# Mutational analysis of a nanobody against a Roadblock/LAMTOR2 domain-containing protein

Target, a Roadblock/LAMTOR2 domain-containing protein: MEYERTNILDRIFSMSSAVRYAAIYRNGELTSRQRDNVGGASSSESDKYEELFVNPALLTLIRQRGNLDCGGAHSLVVRYGNFYQLVVDLPGGHVSVCFELGSNPLDYADAVRAIFDED

Starting nanobody, numbered sequentially along the chain: QVQLVESGGGSVQAGGSLRLSCAASGQTFEIVTAGWFRQAPGKEREGVAALDPDRGSTYYADSVKGRFTVSLDNAKNTVYLQMNSLKPEDTALYYCAAIVLLLRGGGILGIEDYWGQGTQVTVSA

Predicted starting complex, target first:
């Protein structure tokens, strides 16, 4: 399990040098990694609140709306002041990936989800 | 217009147990996520346990795994934290938090987070 998530995180960070942070929250387990020396880094505890509370709530909202007549939920993108966050819905949880400004996180949404389709 | 009210804190000797309760009340709502945070003097607030009812999943900090259990009683809109095998390191002010969907007329009126006032847990050696 830990080695599997380490391998997944390696793959995510290899997608682009613009990846600054990634987290996998599935089946009650949270694993995360932040690139060294990122500017404007958020704290470890605020990142935990984001993954345990905020992102699940946002995904619940878009799942409820999407299940009505939009084909469910796939992902969402948030532009924070310092970076983009891509949040991809997964069975049993989600994965989030933060990108430096100047990259387009939508270019990676399908690729990120596909990593977890091999499971 | 949702209120979280915590109870169940107090003093206990190491090895003892406590059960914290967090009752949510107010206008019509659905709990999306709920959980417990704690803050010891001189330390940052840390997440202790969380649940996501939609996914049926629970999270525990490594320091409490196997000792603490978070649960939700939907009929009472109450979140619990059962704390067993308590250690002096568990001494902290414990806060309940929840994100809710506020509901009206079959639709979503809003999404909001709420925090309780905190309840003190003190574990003596």
């Amino acid at each position: 399990m830990e080695y599997e998530r380490t391998n997944i995180l390696d793959r995510i960070f290899s997608m682009s040098s613009a990846v600054r942070y990634a987290a996998i929250y599935r089946n009650g387990e949270l694993t995360s990694r932040q690139r060294d020396n990122v500017g404007g880094a958020s704290s470890s505890e605020s990142d935990k609140y984001e993954e345990l509370f905020v992102n699940p709530a946002l995904l619940t909202l878009i799942r409820q709306r999407g299940n009505l007549d939009c084909g469910g939920a796939h992902s969402l993108v948030v532009r924070y002041g310092n970076f983009y966050q891509l949040v991809v819905d997964l069975p049993g949880g989600h994965v989030s990936v933060c990108f430096e400004l100047g990259s387009n996180p939508l270019d990676y949404a399908d690729a990120v989800r596909a990593i977890f389709d091999e499971d | 217009q949702v209120q979280l009210v915590e109870s169940g804190g107090g003093s206990v000797q190491a090895g003892g147990s406590l059960r914290l309760s967090c009752a949510a009340s107010g206008q019509t709502f659905e709990i999306v996520t709920a959980g417990w945070f704690r803050q010891a003097p001189g330390k940052e607030r840390e997440g202790v346990a969380a649940l996501d009812p939609d996914r049926g999943s629970t999270y525990y900090a490594d320091s409490v795994k196997g000792r603490f259990t978070v649960s939700l009683d939907n009929a009472k809109n109450t979140v619990y934290l059962q704390m067993n095998s308590l250690k002096p390191e568990d001494t902290a002010l414990y806060y309940c938090a929840a994100i809710v969907l506020l509901l009206r007329g079959g639709g979503i009126l809003g999404i909001e987070d709420y925090w309780g006032q905190g309840t003190q847990v003190t574990v003596s050696a």

All structures and binding outcomes were computed predictions, and none was measured experimentally.

1. I111L+D113E, both in CDR3, gave a predicted gain over the starting design and became the reference. I111 had touched only target A57, whereas leucine also reached L58 and L61. E113 kept the hydrogen bond to target Y49 and added packing against it. Both mutations plausibly covered more nonpolar helix surface, but their contributions were not separated.

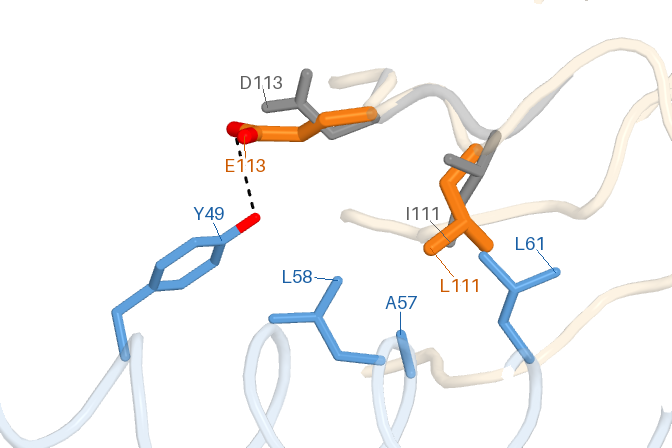
I111L+D113E, with old side chains in gray, new ones in orange and target Y49, A57, L58 and L61 in blue. Throughout, dashed lines are the polar contacts of just the one model drawn; some don't hold up in repeat predictions, and the text doesn't count them.

2. P53A+E113L was a poorer predicted binder and was discarded. Binder position 53, in CDR2, made no stable contact as either residue. L113 still lay against target Y49 but could not hydrogen-bond to it, and framework W115 lost that tyrosine as a partner. A weaker hold on Y49 may have been responsible, as may the removal of a loop-stiffening proline.

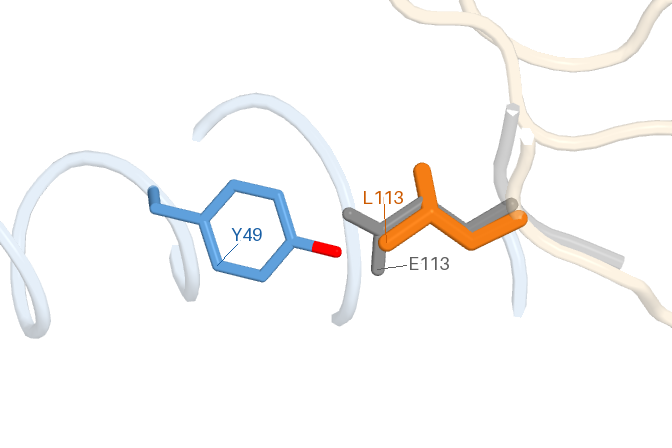
E113L beside target Y49.

3. A50G+D54G, in CDR2, caused a large predicted loss, and the nanobody could not be placed reliably. In the reference, A50 touched target L52 and F53, while D54 hydrogen-bonded to T60 and formed a salt bridge with R63. The glycines removed both side chains and may also have loosened the loop.

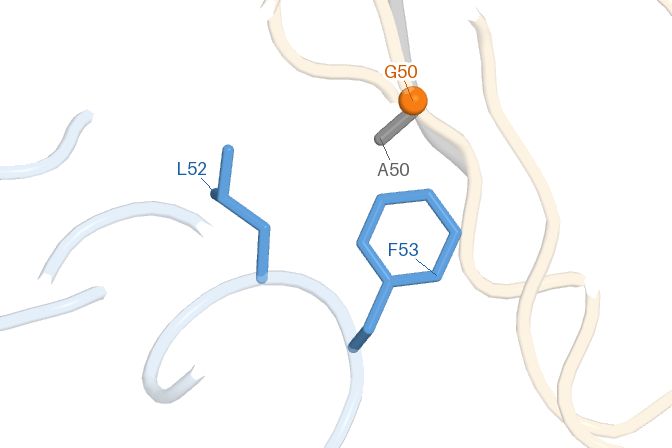
A50G beside target L52 and F53.

4. V32A, in CDR1, was a better predicted binder and became the reference. Alanine kept the contact with target A57 but gave up T60. Nearby, binder E30 gained a hydrogen bond to target Q64, and binder T33 reached P56, suggesting that the smaller residue let the loop settle against the helix.

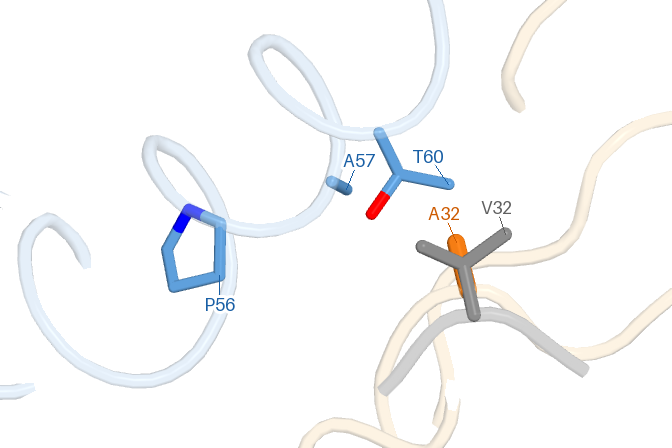
V32A with target P56, A57 and T60.

5. A32V+R55Y left predicted binding about unchanged and was not adopted. Valine regained target T60, while the E30 and T33 contacts gained with alanine disappeared. In CDR2, R55 had formed a salt bridge with target D89 but sat near the like-charged R63. Tyrosine gave up the bridge and hydrogen-bonded to R63, so opposing effects may have cancelled.

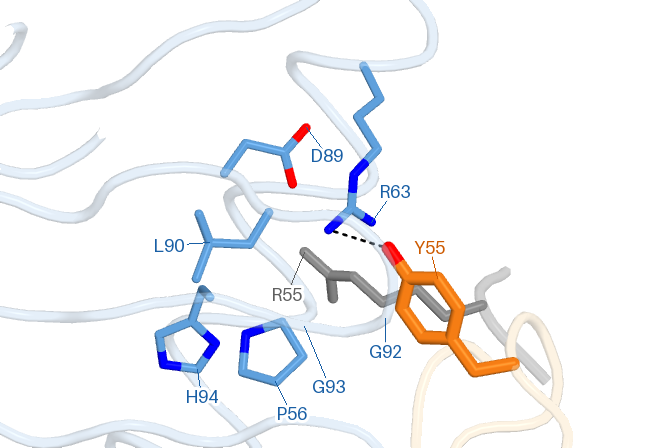
R55Y with target R63, D89, G92 and neighbouring residues.

6. R55A+I99Y made no appreciable predicted difference, and the reference stood. A55 still touched target G92 but lost the D89 salt bridge and a hydrogen bond to the G93 backbone. In CDR3, Y99 retained the isoleucine's contacts with target F53, V54 and A57 and added Y49. Either new contacts compensated, or R55 had contributed little overall.

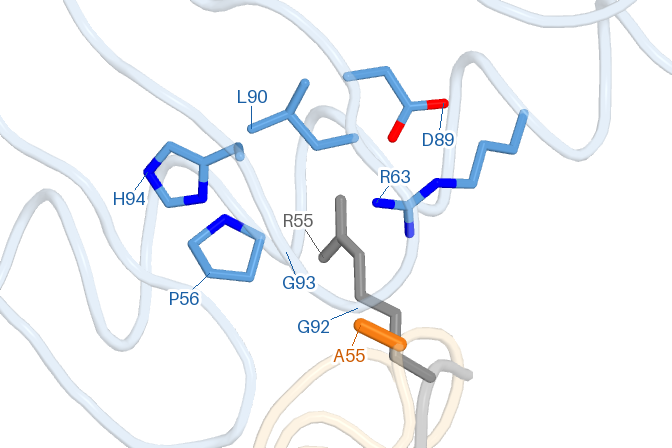
R55A with target R63, D89, G92, G93 and neighbouring residues.

7. T33M, in CDR1, was a much poorer predicted binder. Methionine touched the same target residues as threonine, F53, P56 and A57, but lost the hydrogen bond to the F53 backbone. Binder A50 and Y59 also parted from target L52 and L30, respectively. This single mutation suggested that the site suited a short hydroxyl-bearing side chain, and that extra bulk disturbed nearby packing.

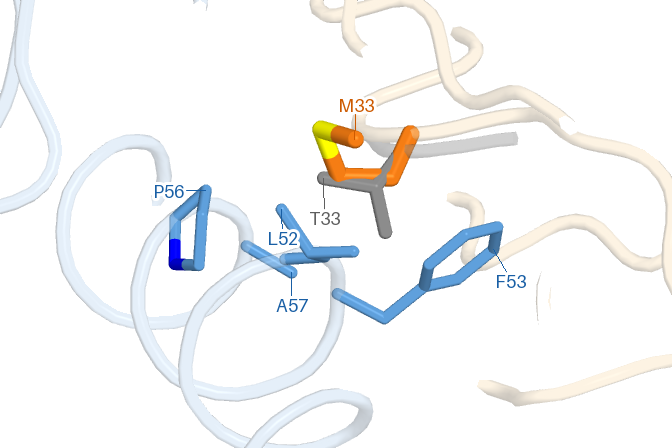
T33M with target L52, F53, P56 and A57.

8. G35P+Y59H produced a large predicted loss, with no dependable model of the complex. G35, in CDR1, had only grazed target F53, whereas Y59, in CDR2, had rested against Y25, L30, K48 and L52. Proline may have distorted the backbone, and the smaller, more polar histidine may have suited that largely nonpolar patch less well.

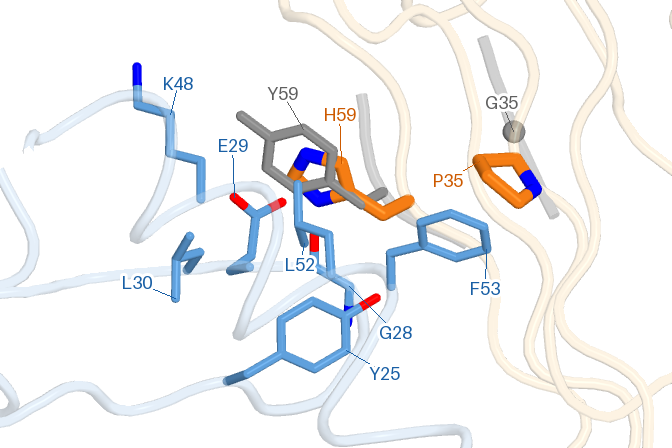
G35P+Y59H with target residues including Y25, L30, K48, L52 and F53.

9. S57R+L111S was a far poorer predicted binder, and its position on the target was uncertain. S57, in CDR2, had lain lightly against target Y25 and G28, where arginine may have been too bulky. Serine at 111 removed the hydrophobic side chain that had covered target A57, L58 and L61. Either mutation could have caused the loss.

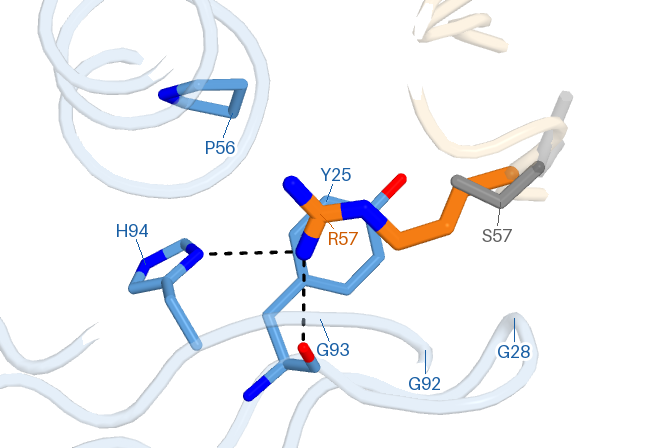
S57R with target Y25, G28, G92 and neighbouring residues.

10. D54Y+I99V was predicted to bind about as well as the reference and was not kept. Y54 stayed against target T60 and exchanged the R63 salt bridge for a hydrogen bond to Q64. The shorter V99 held target F53 and A57 but lost V54. New hydrogen bonds from binder R55 and S57 may have offset these losses.

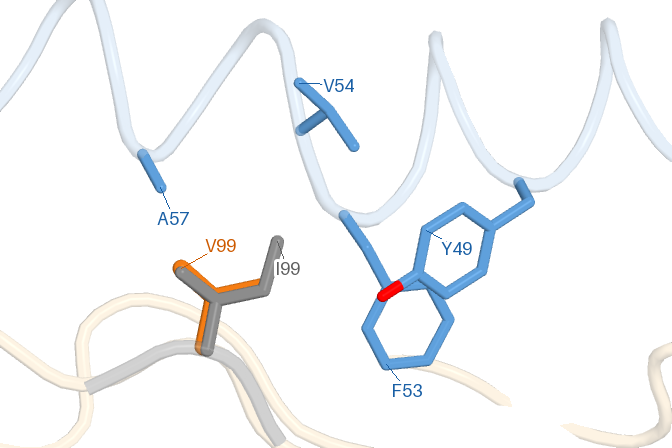
I99V with target Y49, F53, V54 and A57.

11. S57G+Y59F was neutral in the prediction, leaving the reference in place. Position 57 remained in only marginal contact. Phenylalanine preserved the tyrosine's packing against target Y25, L30, K48 and L52, suggesting that the hydroxyl at position 59 was dispensable.

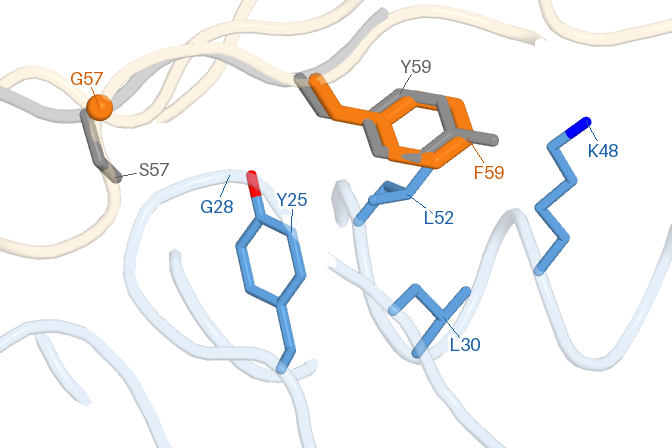
S57G+Y59F with target Y25, G28, L30, K48 and L52.

12. S57N yielded a predicted gain and was carried forward. Where serine had scarcely reached the target, asparagine lay against Y25 and hydrogen-bonded to the backbones of N27, G28 and G92. Binder D52 also gained contact with target P56. The amide, which can both donate and accept hydrogen bonds, probably helped by bridging the two target loops.

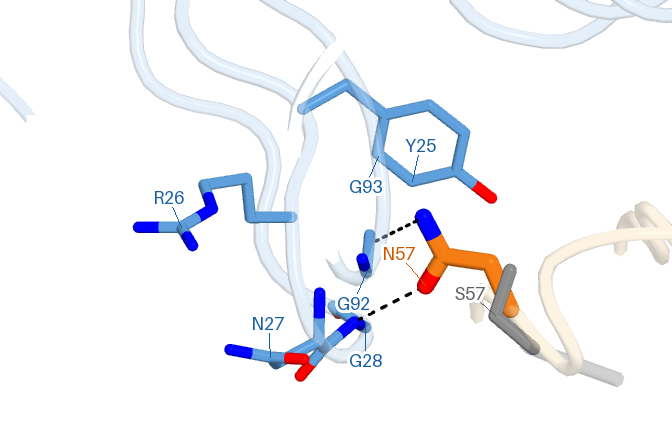
S57N with target Y25, N27, G28, G92 and adjacent residues.

13. R55E+Y59V led to a large predicted loss. E55 formed a salt bridge with target R63 but now faced the like-charged D89, exchanging one repulsion for another. V59 kept target Y25 and L52 and touched G28, but lost both packing and a hydrogen bond with K48. Binder A50 also separated from target L52 and F53. Removal of the aromatic ring was a plausible cause, though the charge reversal could not be excluded.

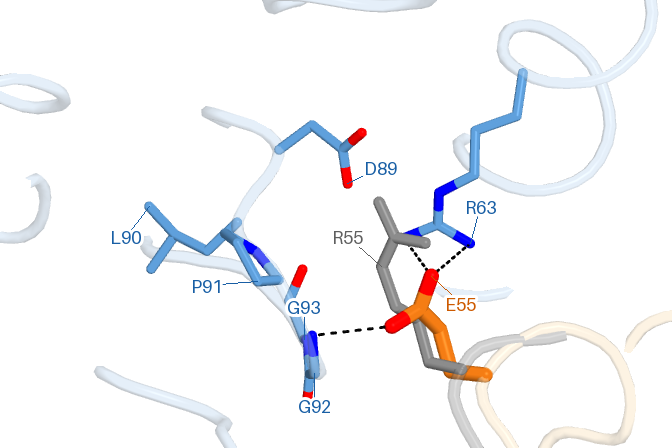
R55E with target R63 and the stretch from D89 to G93.

14. G35S+N57D was a much poorer predicted binder. Aspartate, whose charged side chain cannot donate hydrogen bonds, lost the asparagine's links to the target backbone. S35 pressed on target F53, which gained contact with binder E113 but lost F37 and A50. Both the broken links and crowding around F53 may have contributed.

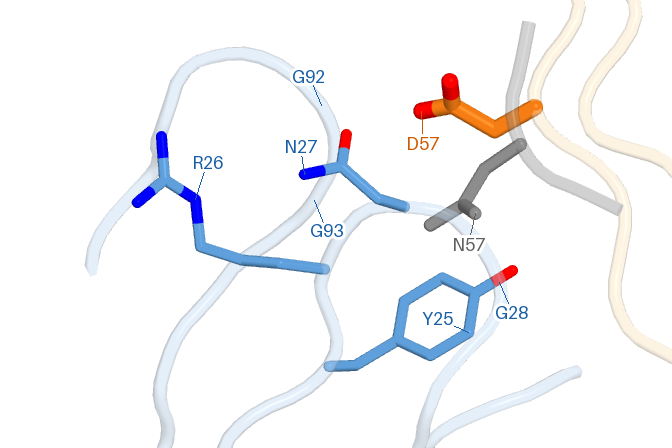
N57D with target Y25, N27, G28, G92 and adjacent residues.

15. A50Y+G107Q brought a predicted gain and became the reference. Y50 contacted target L52 and F53, as alanine had, while position 107, in CDR3, made no stable contact before or after. Target F53 gained binder E113 and lost F37, and binder N57 added packing against target N27. The larger ring may have covered the hydrophobic patch more fully, although A50Y was not tested alone.

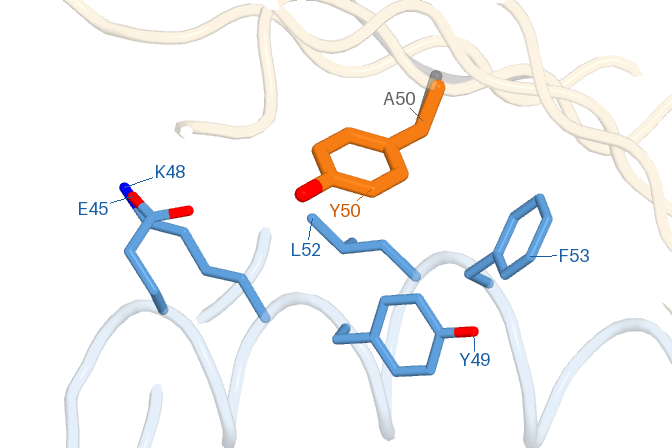
A50Y with target E45, K48, Y49, L52 and F53.

16. T33E+Y59A resulted in a predicted loss. E33 still touched target F53 but lost the hydrogen bond to its backbone, along with P56 and A57. A59 no longer reached target L30 or K48, and binder N57 lost its hydrogen bonds to N27 and G28. The result fitted the apparent preferences for threonine at 33 and a large aromatic ring at 59, without distinguishing between them.

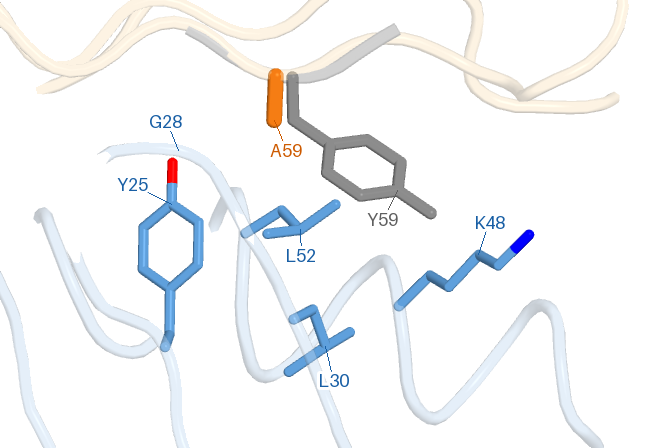
Y59A with target Y25, G28, L30, K48 and L52.

17. T58Q, in CDR2, had little predicted effect and was not retained. Both residues only brushed target Y25 and G28, consistent with a peripheral position.

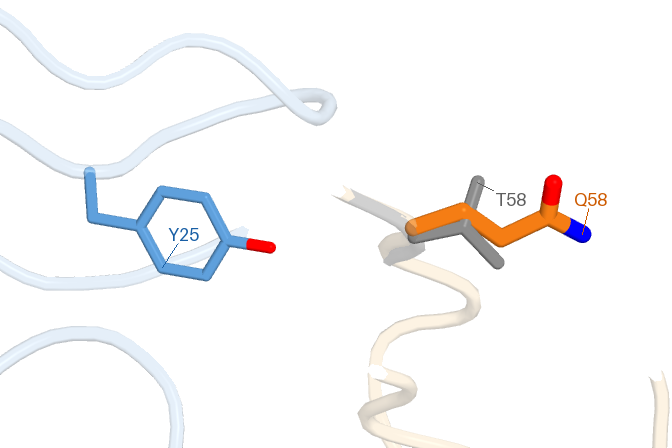
T58Q beside target Y25.

The best design was mutant 15, which carried V32A+A50Y+S57N+G107Q+I111L+D113E. It was a far better predicted binder than the starting nanobody, and its interface was modelled with confidence.

Final sequence: QVQLVESGGGSVQAGGSLRLSCAASGQTFEIATAGWFRQAPGKEREGVAYLDPDRGNTYYADSVKGRFTVSLDNAKNTVYLQMNSLKPEDTALYYCAAIVLLLRGGQILGLEEYWGQGTQVTVSA

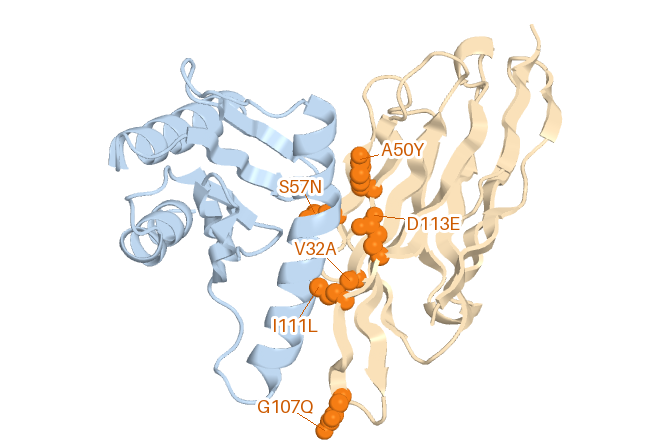
The final complex, with the target in pale blue, the binder in pale orange and side chains that differ from the start as orange spheres.

Overall, the predictions favored covering the target's hydrophobic helical surface from Y49 to L61. Binder Y50 and I99 lay around target F53, L111 covered L58 and L61, and E113 supplied a hydrogen-bond partner for Y49. Binder position 59 appeared to need tyrosine or phenylalanine for the patch formed by target Y25, L30, K48 and L52. The clearest preferences came from single mutations: a small alanine at 32, threonine at 33 to bond with the helix backbone, and asparagine at 57 to bridge the target's loops. Binder positions 54, 55, 58 and 99 tolerated some substitutions, and the salt bridges to target R63 and D89 each appeared replaceable.

The predictions disfavored the bulkier methionine at binder position 33. With less certainty, because the mutations came in pairs, they also argued against replacing G35, placing glycines at 50 and 54, and putting acidic residues at 33, 55 or 57. The same caution applied to histidine or small aliphatic residues at 59, a small polar residue at 111 and a nonpolar residue at 113.